User: The target is a DUF4352 domain-containing protein from Clostridium botulinum.

Target sequence: MTLNTPLLVETENGNYNLTIEGARATDNRNEFSEKEVKQVVFLDYTYENVSFDKDDLYIDEYAFQVLDDEGNVLDTYPVYDENRTPKDTPVGGKCKASGTFAVPTDSKNLNVTFVRGSQKVAKIIVPIN

Starting minibinder: DEEEEEEREERMRKLIRMIEIAEEKLPRLEKYMKDGRRDARREYEELLKFYIKLLFKLADIAQ

Predicted complex (target, then binder):
């Protein structure tokens, strides 16, 4: 899959598009988190429900397995972009969302895998800006 | 004084917002565990621990 290019995801229950838009570092920190981080990074994406009609389409940060440059599996981090909140999205709808990840290194990229259940659907390397 | 009370109220609002987010995310992670999603159990346990900490912290600030 390619940055800013919709990926058509075909399922037994219908189709949808997923677009990975980029990764943004933030200086925002959650004072209540004990996670040690060098960076906190938003992974920005948009999804569009083309014909997925079993339930409303919903894609959150837990649909992604993310590694840093050193191969560390990244945890999510409790800082949120309120303008990019994942939402249940009916057929014909579109949602702009982000997931937030704790990066323990000075990595320059995220290695992102989009996962459906146990299936690894697509992979992309996303530069952190 | 008034400045200290404003700081306490702001911290409480941030804490309540984080609790609301955790309460929204926990049921979705629970569903993902039932669906056999990889790493869902680890993510659920981490968020649950964080959520409980937030509840204790809210109670502490409210005193």
């Amino acid at each position: 899959m390619t940055l800013n290019t919709p990926l058509l995801v075909e399922t037994e229950n219908g189709n949808y598009n997923l677009t990975i838009e980029g990764a943004r570092a933030t200086d925002n920190r959650n004072e209540f988190s004990e996670k040690e981080v060098k960076q906190v990074v938003f992974l920005d994406y948009t999804y569009e429900n083309v014909s997925f009609d079993k339930d409303d389409l919903y894609i959150d940060e837990y649909a992604f397995q993310v590694l840093d440059d050193e191969g560390n599996v990244l945890d999510t981090y409790p800082v949120y972009d309120e303008n990019r909140t994942p939402k249940d999205t009916p057929v014909g709808g579109k949602c702009k969302a982000s997931g937030t990840f704790a990066v323990p290194t000075d990595s320059k990229n995220l290695n992102v895998t989009f996962v459906r259940g146990s299936q690894k659907v697509a992979k992309i390397i996303v530069p952190i800006n | 004084d008034e400045e200290e009370e404003e700081e306490r109220e702001e911290r409480m609002r941030k804490l309540i917002r984080m609790i609301e987010i955790a309460e929204e995310k926990l049921p979705r992670l629970e569903k993902y565990m039932k669906d056999g999603r990889r790493d869902a159990r680890r993510e659920y346990e981490e968020l649950l621990k964080f959520y409980i900490k937030l509840l204790f912290k809210l109670a502490d600030i409210a005193q």

Advisor: All structures and outcomes here are computational predictions, untested by experiment.

User: What does K25H, in the binder's first helix, do?

Advisor: It is expected to reduce affinity, so the starting design remains the parent. K25 forms a salt bridge with target E61 and rests against target Y80. Histidine keeps the Y80 contact but trades the bridge for a hydrogen bond and packing with target Y62. In this design, the exchange apparently does not repay the lost charge pair.

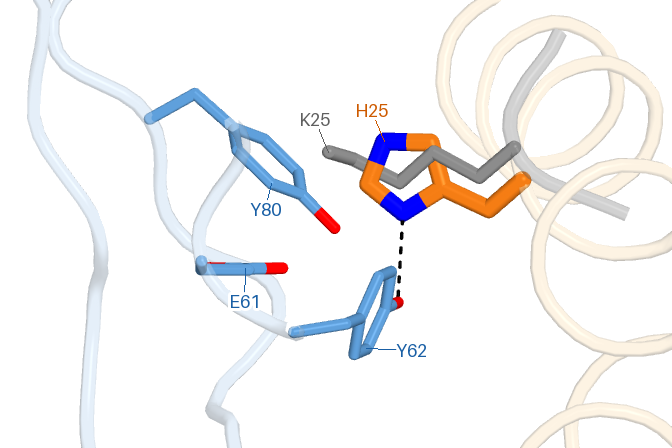
K25H beside target E61, Y62 and Y80, with the old side chain gray, the new one orange and target residues blue. In every panel, a dashed line is a polar contact in that particular model; the description keeps to bonds found in a majority of the models.

User: What about R38I, in the loop between the helices?

Advisor: This edit is expected to enhance affinity and joins the parent. R38 hydrogen-bonds to target Q65 but brings its positive charge close to target K120. Isoleucine packs against that lysine instead, probably replacing repulsion with a nonpolar contact. Binder D39 takes over the bond to Q65, and binder E43 gains one to the backbone of target T76.

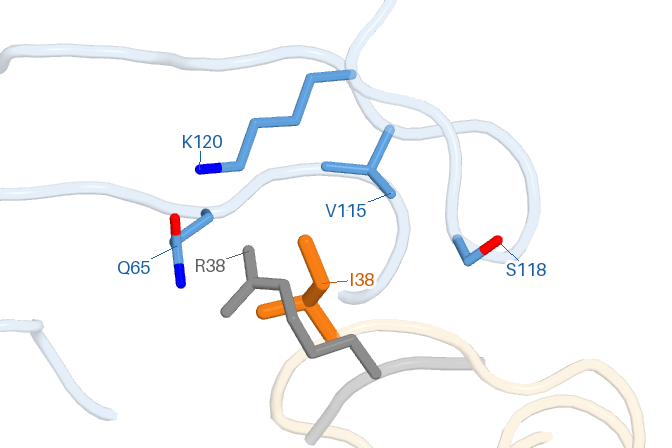
R38I with target Q65, V115, S118 and K120.

User: And R28K, in the first helix?

Advisor: Lower affinity is predicted, and R28 stays. Lysine preserves the salt bridge to target D88 and the packing on target Y58, but loses arginine's hydrogen bond to Y58, which may need the longer, branched tip. Elsewhere, binder K31 gains a salt bridge to target D55, while binder I38 leaves target K120 and binder E43 loses its bond to the target T76 backbone.

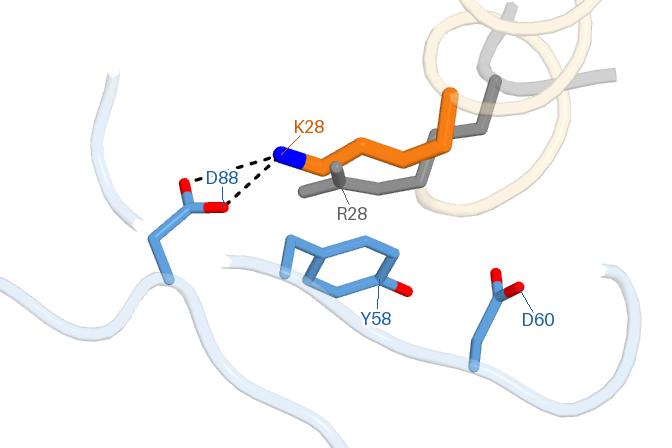
R28K with target Y58, D60 and D88.

User: How does K31R, one turn further along, fare?

Advisor: It is expected to reduce affinity and is dropped. Neither lysine nor arginine holds a lasting contact with the target here. Binder E43 loses its hydrogen bonds to target T76, but nothing at the edited position explains the result.

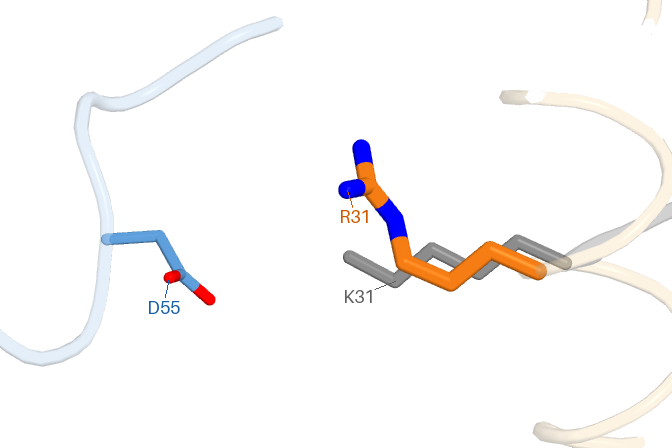
K31R near target D55.

User: What happens with L54M, in the second helix?

Advisor: Affinity is predicted to fall, so the parent keeps L54. Both side chains lie against target F32, but the branched leucine may seat the helix more firmly than flexible methionine. Consistent with that, binder F50 loses touch with target S33, and binder I38 and E43 lose contacts with target K120 and T76, respectively.

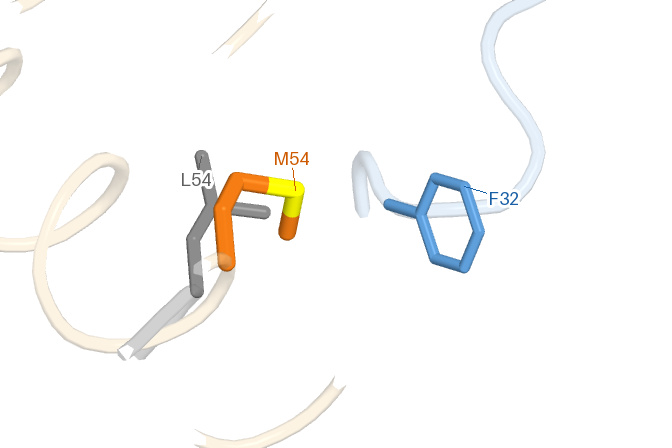
L54M with target F32.

User: Suppose K25F in the first helix is combined with I38L in the loop.

Advisor: The pair is expected to reduce affinity sharply, and neither edit is kept. In the parent, K25 contacts target E61 and Y80, and I38 touches target K120. The edited binder cannot be placed reliably, so there are no new contacts to interpret. Phenylalanine removes a charge and leucine shifts the branch point, but their effects cannot be separated.

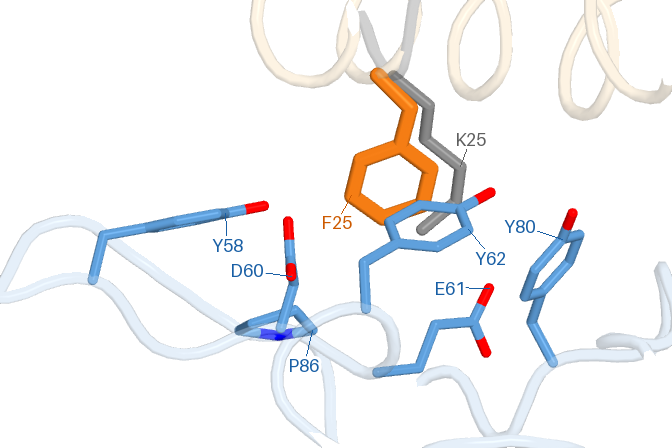
K25F with target Y58, D60, E61, Y62, Y80 and P86.

User: What does K25H do on the current parent?

Advisor: This time it is expected to enhance affinity, and it is carried forward. As before, histidine gives up the salt bridge to target E61, stays against target Y80, and adds packing and a hydrogen bond with target Y62. Binder R28 also loses its bridge to target D88. Only R38I distinguishes this parent from the first round's, so histidine's value seems to depend on the loop, though the local contacts do not show why.

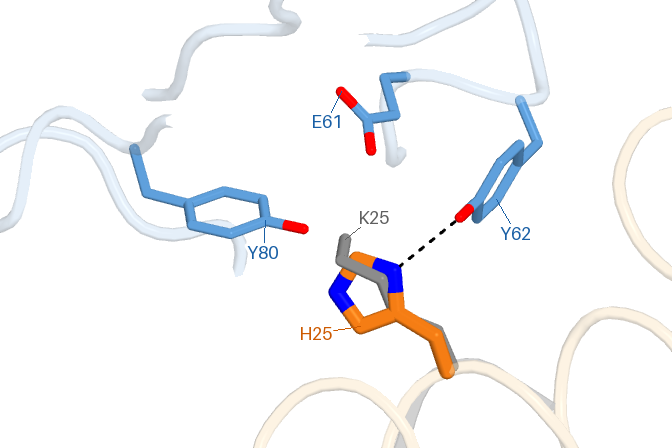
K25H with target E61, Y62 and Y80.

User: How about E43N, early in the second helix?

Advisor: Higher affinity is predicted, and N43 enters the parent. E43 packs on target Y62 and T76 and hydrogen-bonds to T76, but its negative charge sits near target D75. The shorter, neutral asparagine keeps only the Y62 contact. Relieving the repulsion plausibly outweighs the lost bonds. Binder R28 also regains target D88, while binder R11 slips off target F32.

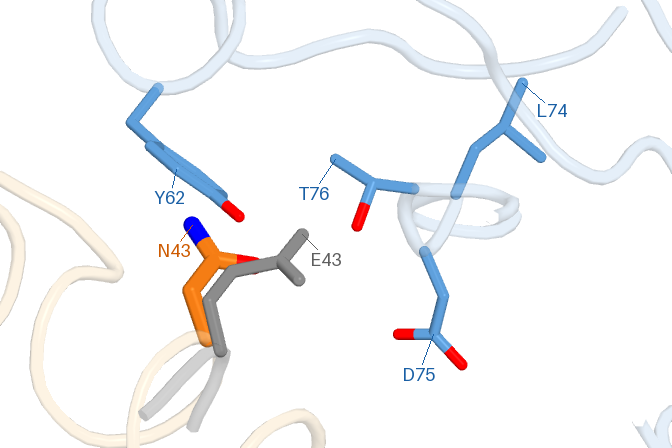
E43N with target Y62, L74, D75 and T76.

User: What follows from L29K and E46D, one in each helix?

Advisor: Together they are expected to reduce affinity greatly, so the parent stands. The binder adopts a different pose. L29 packs on target Y62, whereas K29 reaches target E61 and Y80. E46 pairs with target K35, near the like charge of target D75, whereas D46 hydrogen-bonds to target S33. The new polar contacts apparently cannot replace the original fit, though neither edit can be blamed individually.

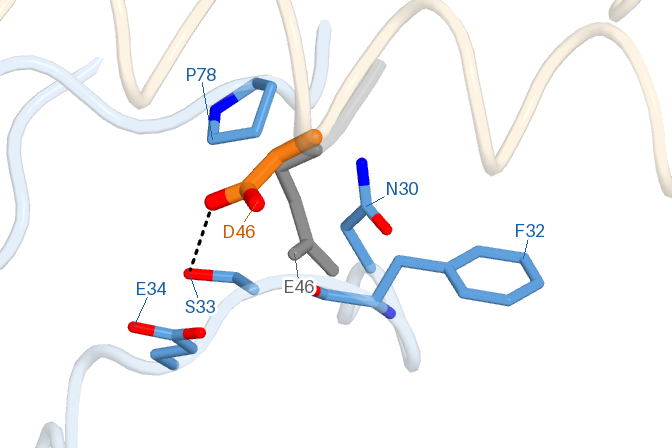
E46D with target N30, F32, S33, E34 and P78, with the old binder overlaid on the new pose.

User: And F50Y with K53R, both in the second helix?

Advisor: These are expected to enhance affinity, and both pass into the parent. Tyrosine retains phenylalanine's packing on target F32, S33 and P78, and its hydroxyl adds a hydrogen bond to target N30. Arginine keeps lysine's packing and salt bridge with target E34, and binder R11 returns to target F32. The added bond is an appealing explanation, but this round cannot divide the credit.

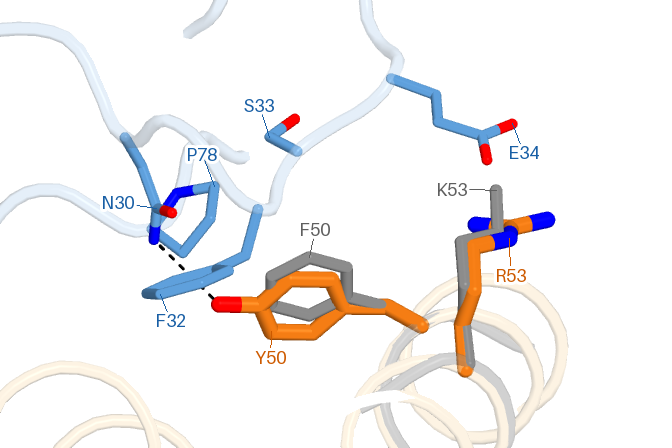
F50Y and K53R with target N30, F32, S33, E34 and P78.

User: What is the effect of K14A, in the first helix?

Advisor: A large loss of affinity is predicted, so K14 is retained. The lysine lies against target F32, while alanine makes no persistent contact and the binder shifts to another pose. Lysine's long hydrocarbon stem probably helps enclose the ring, a job that a methyl group is too short to do.

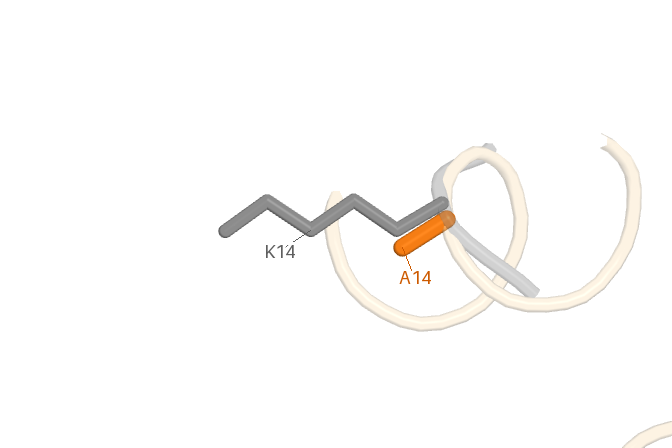
K14A, with the old binder overlaid on the new pose and no target residue near enough to draw.

User: How does L54M do on this parent?

Advisor: It is expected to reduce affinity again, now by a wide margin, and is set aside. Methionine still touches target F32, as leucine does, so the contacts do not account for the size of the drop. Two unfavorable results on different parents suggest that leucine's shape matters here.

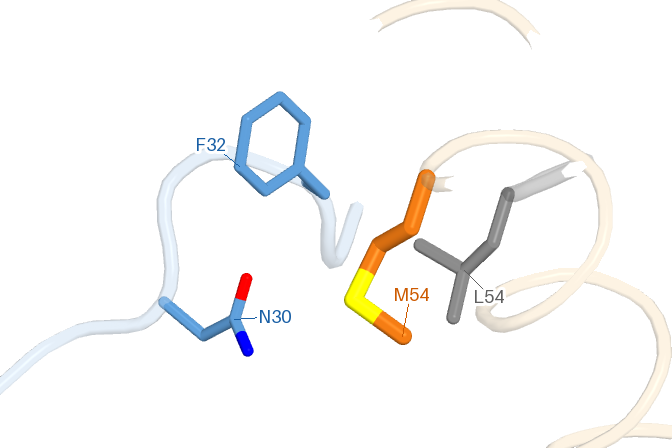
L54M with target N30 and F32.

User: What about R37T in the loop with N43Y in the second helix?

Advisor: Affinity is expected to stay about the same, and the parent is unchanged. Threonine keeps arginine's contact with target G117 but loses target V115 and the salt bridge to target D60. Tyrosine stays on target Y62, adds packing on target T76 and hydrogen-bonds to the target F64 backbone. Binder R42 and E46 also gain contacts with target L74 and D75, respectively. Gains and losses may cancel, or both edits may matter little.

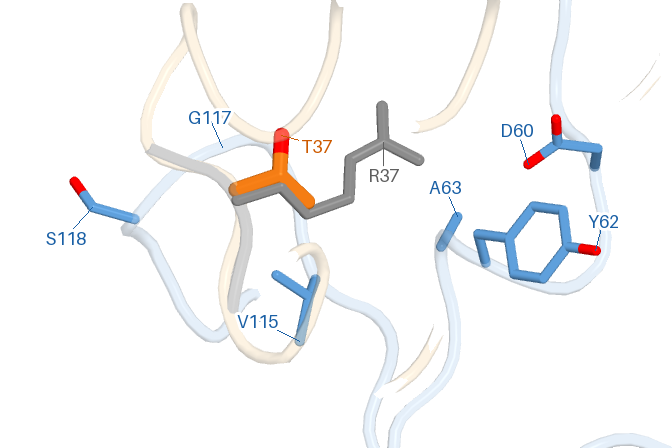
R37T with target D60, Y62, A63, V115, G117 and S118.

User: What do L47R and Y50H, in the second helix, do together?

Advisor: They are expected to reduce affinity steeply, and both are discarded. In the parent, L47 only grazes target Y62, while Y50 contacts target N30, F32, S33 and P78. No dependable pose emerges after the edits. Arginine may put a charge in a nonpolar spot, or histidine may be too small to stand in for tyrosine; either could contribute.

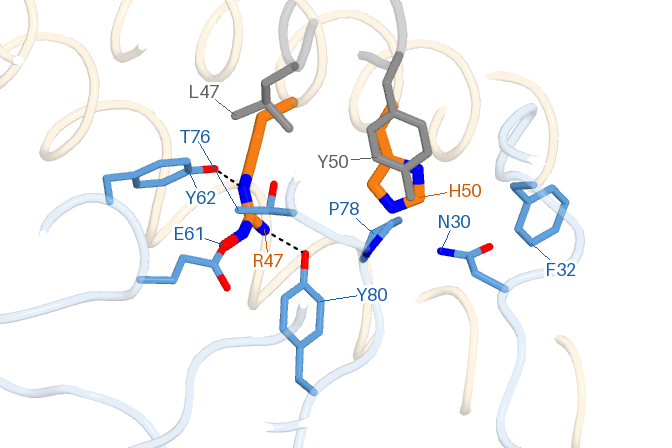
L47R and Y50H with target N30, F32, E61, Y62, T76, P78 and Y80.

User: And H25N, back in the first helix?

Advisor: Predicted affinity is essentially unchanged, so H25 remains. Asparagine still packs against target Y62 but loses the hydrogen bond to it and the contact with target Y80. Those two interactions therefore look dispensable at this position in the current parent.

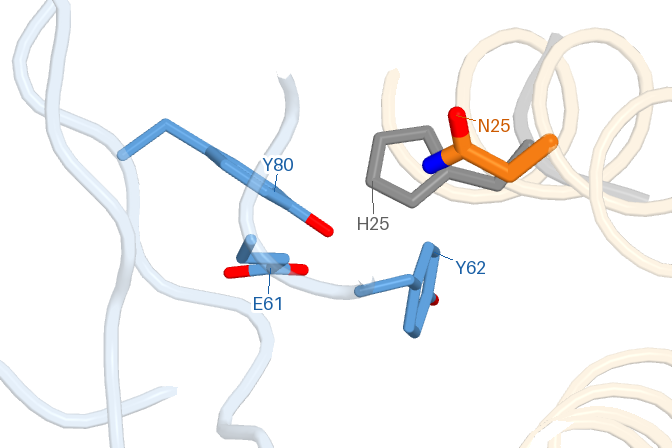
H25N with target E61, Y62 and Y80.

User: What does L29E, in the same helix, do?

Advisor: This edit is expected to reduce affinity substantially, and the parent keeps L29. Glutamate still touches target Y62, but binder H25 loses both its packing and its hydrogen bond there. A charge probably suits this aromatic patch less well than leucine does. That would also fit the round with L29K, although a second edit clouds that comparison.

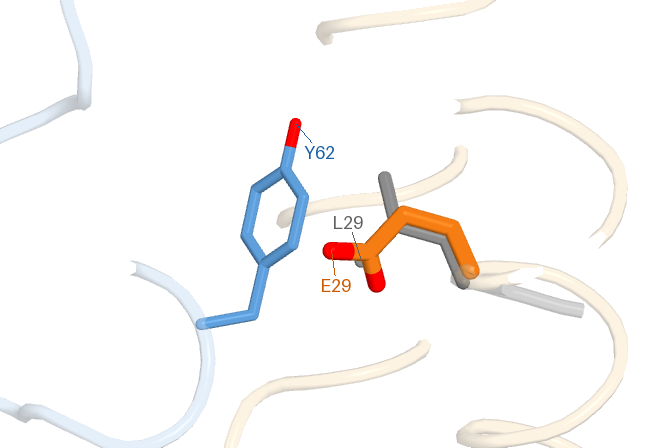
L29E with target Y62.

User: Which design is best overall?

Advisor: The one carrying K25H, R38I, E43N, F50Y and K53R. Its interface is confidently modelled, and its predicted affinity is far above that of the starting design.

Final sequence: DEEEEEEREERMRKLIRMIEIAEEHLPRLEKYMKDGRIDARRNYEELLKYYIRLLFKLADIAQ

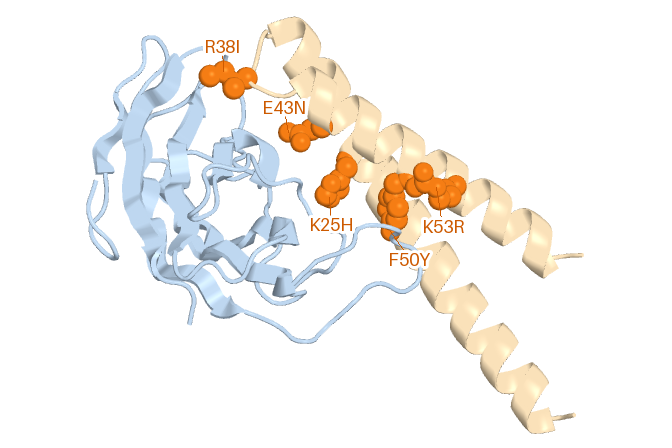
The final complex, with the target pale blue, the binder pale orange and side chains that differ from the start as orange spheres.

User: What does this target want from a binder?

Advisor: The predictions favor close packing around its aromatic residues. Target F32 is surrounded by binder R11, K14, L15, Y50, L54 and K57. Among these, they favor a long side chain at 14, leucine at 54 and a large ring at 50, where tyrosine also reaches target N30. Target Y62 meets binder H25, L29, Y32 and N43. Here they favor leucine at 29, histidine or asparagine at 25 once I38 is present, and a neutral residue at 43. Binder M18 and I21 cover target Y80.

Around these patches, the modelled interface pairs binder R11, R17, R37, R42 and R53 with target E31, E82, D60, D75 and E34, respectively, though few of these pairs are probed directly. Arginine is preferred over lysine at binder position 28, beside target Y58, and nonpolar isoleucine over arginine at 38.

The predictions argue against a positive charge at 38 facing target K120, a negative one at 43 near target D75, a charge at 29, alanine at 14 and methionine at 54. They also favor judging each edit in context, since the same substitution can lower predicted affinity in one parent and raise it in another.